The binder covered a patch of a Cellvibrionaceae acylphosphatase formed mainly by a glycine-containing loop, the start of the helix that follows it, and a second loop nearby. Exposed hydrophobic side chains lay there among arginines and a glutamate. The binder, an 89-residue miniprotein, faced this surface with its first two helices.

Target sequence: MEIKKGWVSGRVQGVGFRYFTQQTAESLGLEGYAKNLSDGRVEVLLSGPSSRITEAQQALTLGPELARVSSVEWMDVDAESAMAGFRIL

Starting binder sequence: MEELKERLREFAEEARELLEEYAKKYKIYFKEESDSSFMMKSSDPDFAKELKFLLYDFVDDLGPDDKSKFKIEEIEEGSGIYGFRLKIR

All structures and binding effects described here were predicted from computer-generated interfaces, and none was measured. Each variant was made from the best design up to that point, the current lead, and compared with it. Substitutions always refer to the binder.

Within the binder, Leu19Val left the predicted affinity about the same. Leu19, in the first helix, had rested against the target's Leu66, which the shorter valine no longer touched consistently. The binder's Glu21 and Lys25 gained salt bridges to the target's Arg11 and Glu65, perhaps offsetting the lost packing. The starting design remained the lead.

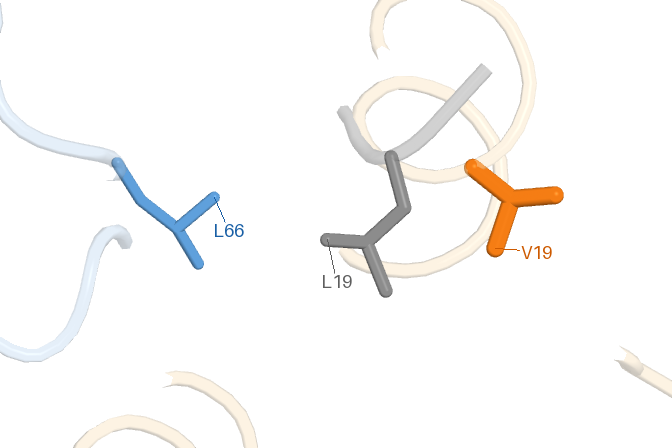
Leu19Val is shown beside the target's Leu66, with the old side chain in gray, the new one in orange and target residues in blue. These views use one predicted model apiece and draw its polar contacts as dashes; the discussion ignores those that don't recur across predictions.

Following Leu18Glu, predicted binding was reduced. Leu18, also in the first helix, had packed against the target's Arg11 and Val15. The variant could not be placed on the target with confidence, so its contacts were unknown. A glutamate might in principle pair with arginine, but putting a charge against Val15 probably cost more than any such pairing offered. Leucine was kept.

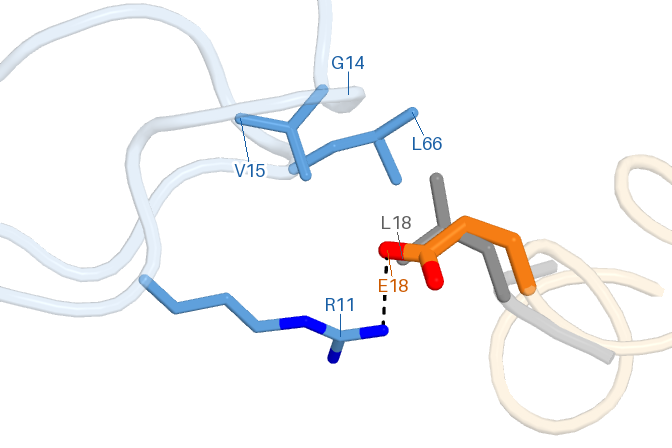
Leu18Glu is shown with the target's Arg11, Gly14, Val15 and Leu66.

The model suggested that Glu14Lys enhanced recognition of the target. Neither side chain made a lasting contact from this first-helix position, and elsewhere the binder lost a hydrogen bond from Tyr22 to the target's Arg11 and the packing of Phe47 on the target's Leu66. The contacts therefore did not explain the gain, although removing a negative charge could have acted at a distance. This variant became the lead.

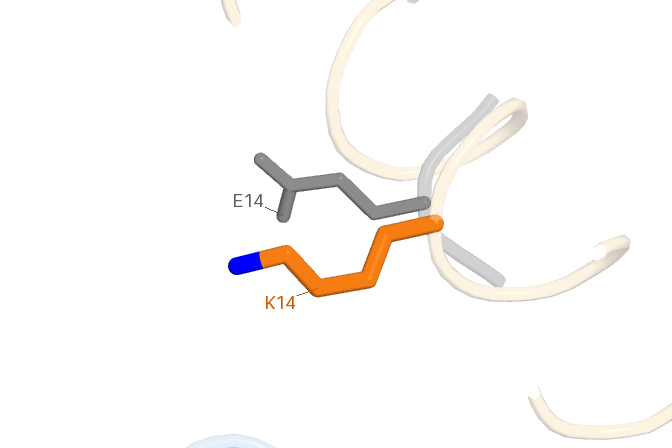
Glu14Lys is shown, with no target residue close enough to be drawn.

Versus the current lead, Glu50Asn was predicted to bind about equally well. Glu50, in the second helix, had packed against the target's Pro64 and Glu65 and hydrogen-bonded to the Glu65 backbone, while sitting near that residue's like charge. Asparagine removed the charge, preserved the backbone bond and packed on the target's Leu66 instead. Either polar side chain seemed adequate, and the lead retained Glu50.

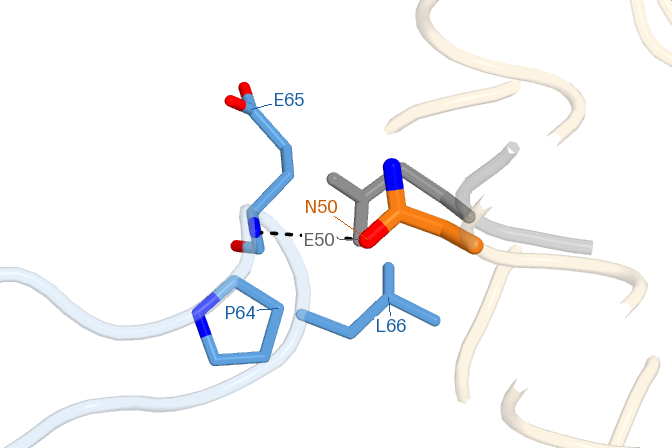
Glu50Asn is shown with the target's Pro64, Glu65 and Leu66.

Binding after Leu19Arg was, by prediction, greatly reduced. Arginine gave up the contact with the target's Leu66 and found no steady replacement. Valine had lost the same contact without penalty, and had gained the same salt bridges from the binder's Glu21 and Lys25. The likelier problem was thus arginine itself, a long, charged side chain in a hydrophobic spot. It was discarded.

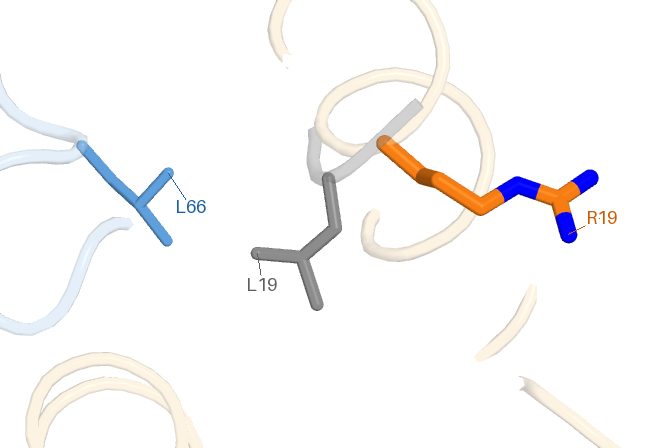
Leu19Arg is shown beside the target's Leu66.

The Phe53Met change had little effect on the binder's computed affinity. From the second helix, Phe53 had spread across the target's Gly16, Tyr19, Phe20, Gln23 and Pro64. Methionine still reached Tyr19, Phe20 and Pro64, and the binder's Asp57 gained a hydrogen bond to the backbone of the target's Phe17. A long, flexible hydrophobic side chain could apparently stand in for the ring, but the lead was unchanged.

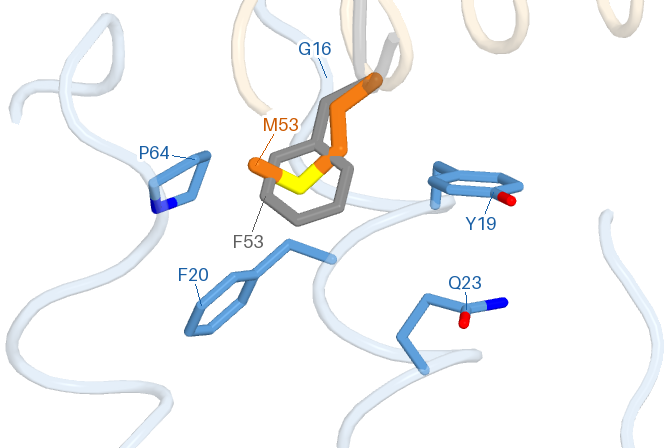
Phe53Met is shown with the target's Gly16, Tyr19, Phe20, Gln23 and Pro64.

Following Tyr22Lys, modelled binding was enhanced. The first-helix tyrosine had packed on the target's Glu65 and Leu66, hydrogen-bonding to the Glu65 backbone and to Arg68. Lysine lay along Glu65 and formed a salt bridge with it, and this charge pairing plausibly outweighed the lost ring. The binder's Lys14 also now reached the target's Gln13 backbone and Gly14, while its Glu21 paired with the target's Arg11. The substitution was carried forward.

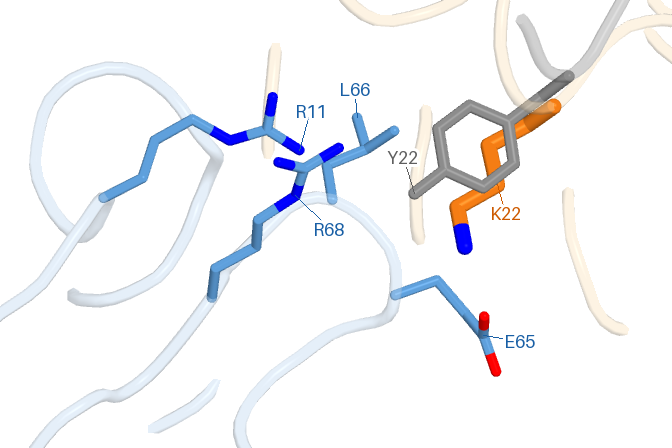
Tyr22Lys is shown with the target's Arg11, Glu65, Leu66 and Arg68.

The model indicated that Tyr26Lys/Phe53Val severely hindered recognition. Tyr26, in the loop after the first helix, had packed on and hydrogen-bonded to the target's Glu65, while Phe53 had covered the patch around the target's Tyr19 and Phe20. No reliable binding geometry emerged for the variant. Valine may have been too short to fill that patch as methionine had, but the two effects could not be separated. Neither substitution was kept.

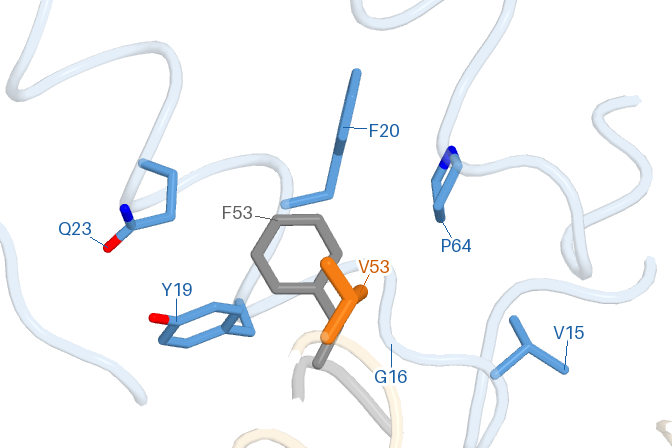
Phe53Val is shown with the target's Val15, Gly16, Tyr19, Phe20, Gln23 and Pro64.

Compared with the current lead, Asp46Lys/Glu77Ile was predicted to be the weaker binder. Position 46, in the second helix, and position 77, in the third strand, had no persistent target contacts before or after. The binder lost the bond from Lys14 to the target's Gln13 backbone and the salt bridge from Glu21 to the target's Arg11. Any effect was presumably indirect and could not be assigned to either substitution. The pair was dropped.

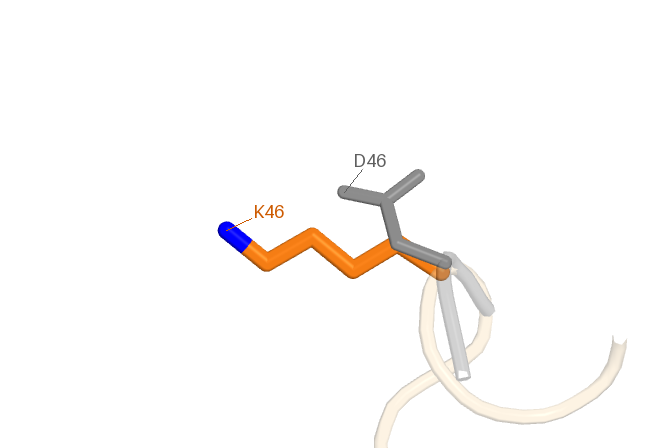
Asp46Lys is shown, with no target residue close enough to be drawn.

Binding after Tyr56His was reduced, at least in the model. Both rings packed against the target's Tyr19 from the second helix, but histidine is smaller and more polar and probably made a poorer partner. The binder's Lys14 also lost its hold on the target's Gln13 and Gly14. The lead kept its tyrosine.

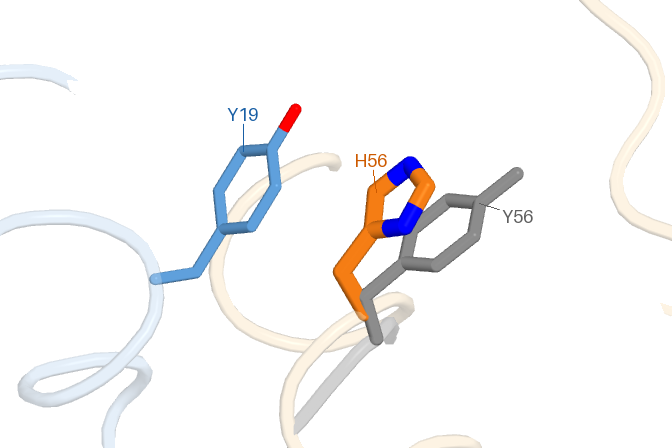
Tyr56His is shown beside the target's Tyr19.

Within the binder, Phe47Leu sharply decreased the predicted affinity. Phe47, in the second helix, had lain against the target's Glu65 and Leu66, whereas leucine held on to neither. Being hydrophobic was apparently not enough here, and the reach and flat face of the ring seemed to matter. Phenylalanine stayed.

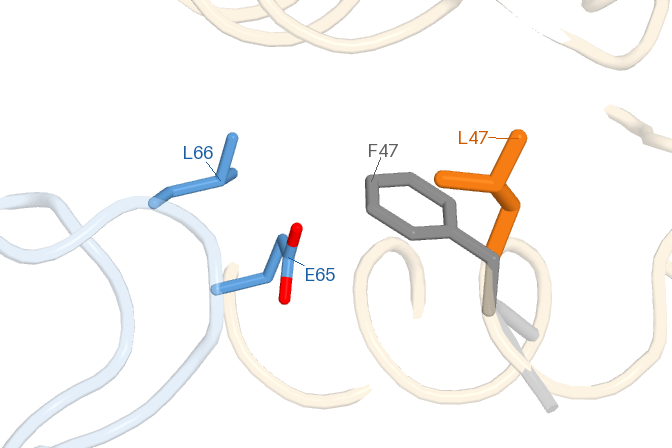
Phe47Leu is shown with the target's Glu65 and Leu66.

Following Leu54Val/Tyr56His, computed binding was reduced. Leu54, in the second helix, had packed against the target's Val15 and Leu66, but valine only grazed these and Gly16. His56 still met the target's Tyr19. Because Tyr56His had already been unfavorable alone, this variant could not show what valine contributed. It did not replace the lead.

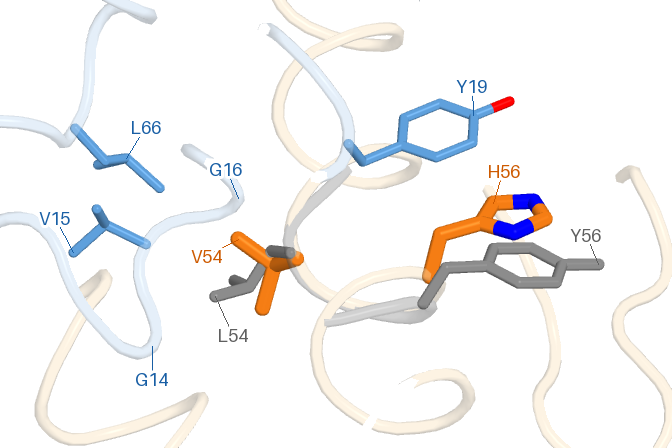
Leu54Val/Tyr56His is shown with the target's Gly14, Val15, Gly16, Tyr19 and Leu66.

The model suggested that Asp46Lys/Asp60Ala improved recognition of the target. Lys46 again made no steady contact. Asp60, at the end of the second helix, had hydrogen-bonded to the target's Tyr19 and packed on Tyr19 and Ile88. Alanine kept only the Ile88 contact, and the binder's Leu18 gained packing on the target's Leu66. Alanine favors helices and avoids the cost of partly burying a charge, which may have helped, but neither substitution was tested alone. Both entered the lead.

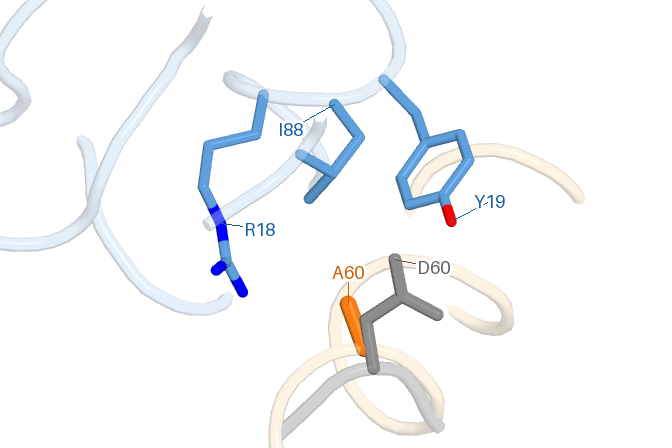
Asp60Ala is shown with the target's Arg18, Tyr19 and Ile88.

Versus the current lead, Glu50Gly/Phe53Tyr was expected to be a far weaker binder. Glycine lost the packing on the target's Pro64 and Glu65 and the Glu65 backbone bond that asparagine had preserved, and it merely brushed Leu66. Tyr53 kept most of the phenylalanine's contacts, except that with the target's Gln23. Glycine may have loosened the helix, or the added hydroxyl may have suited the hydrophobic patch poorly. The cause stayed unresolved, and the pair was set aside.

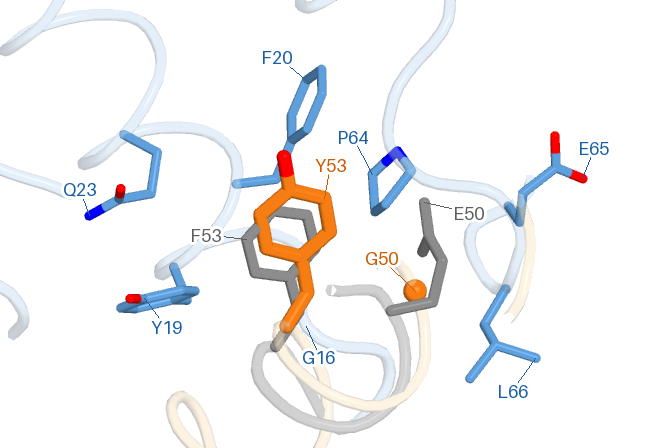
Glu50Gly/Phe53Tyr is shown with the target's Gly16, Tyr19, Phe20, Gln23, Pro64, Glu65 and Leu66.

Binding after Asp35Gly was predicted to be reduced. This loop position had no regular contact with the target in either form. The binder's Lys14 lost its bond to the target's Gln13 backbone, and its Glu50 lay near the like charge of the target's Glu65. A more flexible loop might have been responsible, but the contacts offered no direct explanation. Aspartate was retained.

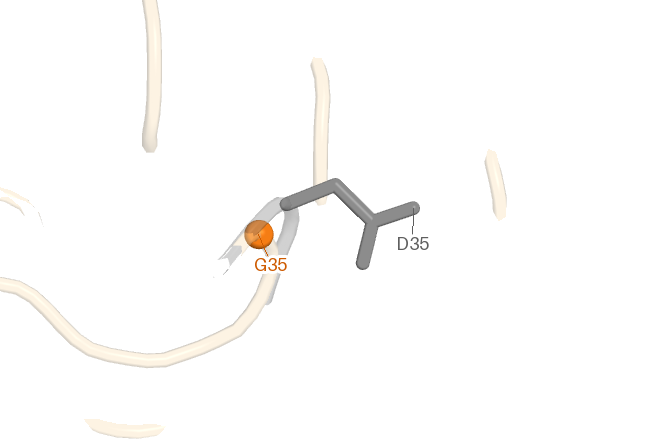
Asp35Gly is shown, with no target residue close enough to be drawn.

On its own, the Leu54Val change greatly decreased the binder's predicted affinity. As before, valine made only glancing contact where leucine had packed against the target's Val15 and Leu66, and the binder's Leu18 lost contact with the target's Arg11. Valine is shorter and, being branched at its beta carbon, less suited to a helix, so it probably left this hydrophobic site underfilled. The penalty exceeded that of the earlier pair, though against a different lead. Leu54 stayed.

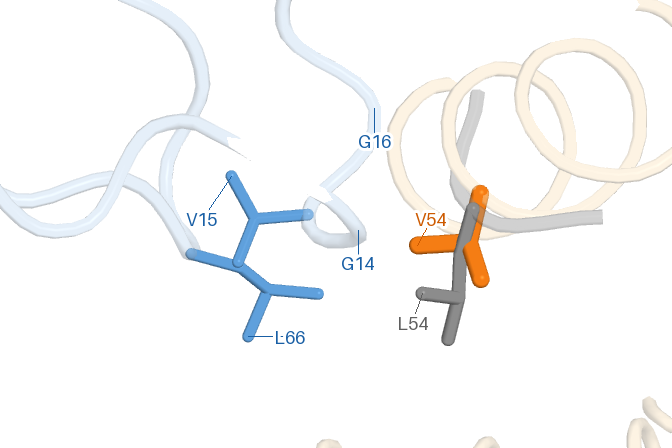
Leu54Val is shown with the target's Gly14, Val15, Gly16 and Leu66.

Following Tyr56His in the lead that now carried Lys46 and Ala60, modelled binding was again reduced. Histidine still touched the target's Tyr19, while the binder's Leu18 lost its packing on the target's Arg11 and Leu66. Seeing the same result in two backgrounds supported a preference for the larger ring, and the lead stood.

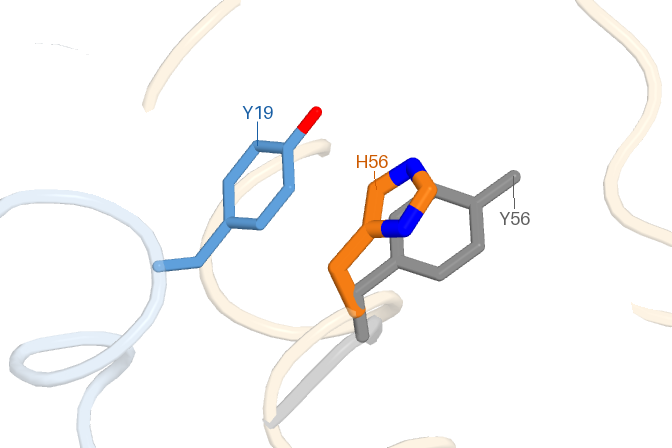
Tyr56His is shown next to the target's Tyr19.

The model suggested that Leu19Val, made in the current lead, enhanced recognition. Valine had only marginal contact with the target's Leu66, on which leucine had packed. However, the binder's Lys22 gained a hydrogen bond to the backbone of the target's Glu65, its Lys25 formed a salt bridge with that glutamate, and its Ala60 reached the target's Tyr19. The smaller side chain may have let the helices settle differently. Since it had been neutral in the starting design, its benefit seemed to depend on the intervening substitutions. This variant became the lead.

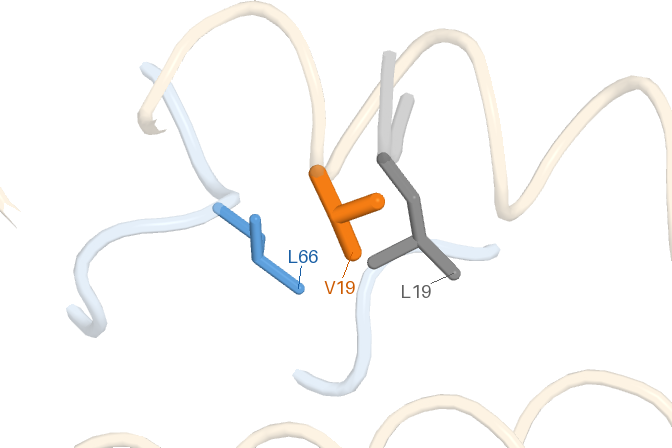
Leu19Val is shown next to the target's Leu66.

The best design overall carried Glu14Lys/Leu19Val/Tyr22Lys/Asp46Lys/Asp60Ala. It was predicted to bind far better than the starting design, with a confidently modelled interface.

Final binder sequence: MEELKERLREFAEKARELVEEKAKKYKIYFKEESDSSFMMKSSDPKFAKELKFLLYDFVADLGPDDKSKFKIEEIEEGSGIYGFRLKIR

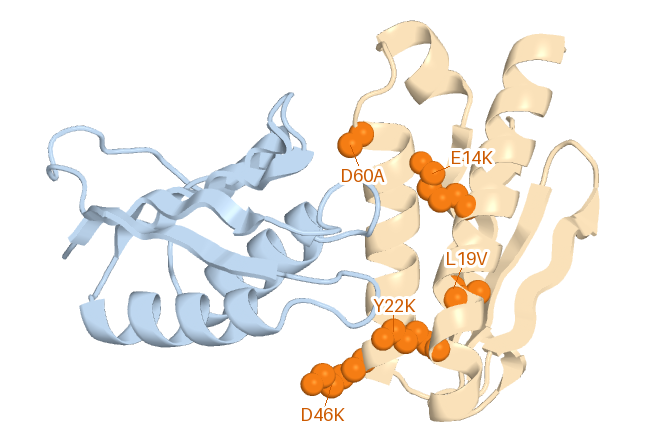
The final complex is shown with the target in pale blue, the binder in pale orange and the side chains that differ from the start as orange spheres.

For this target, the predictions favored a well-filled hydrophobic center. That meant leucines at binder positions 18 and 54 against the target's Val15, and phenylalanine at binder position 47 against the target's Glu65 and Leu66. Over the target's Tyr19, they favored phenylalanine or methionine at binder position 53 and tyrosine at 56. Binder position 19 accepted leucine or valine, with valine preferred once the other substitutions were present.

Around this center, the predictions favored complementary polar groups. The target's Glu65 was met by the binder's Lys22, Lys25 and Tyr26, and its backbone by glutamate or asparagine at binder position 50. The binder's Glu21 paired with the target's Arg11 and Arg68, and its Asp57 and Asp61 with the target's Arg18. Asp57 also hydrogen-bonded to the target's backbone from Gly14 to Gly16, although none of these three acidic residues was varied. Lys14 was favored for unclear reasons, and Lys46 and Ala60 only as a pair. The predictions argued against glutamate at binder position 18, arginine at 19, smaller side chains at 47, 54 and 56, and glycine in the loop at 35.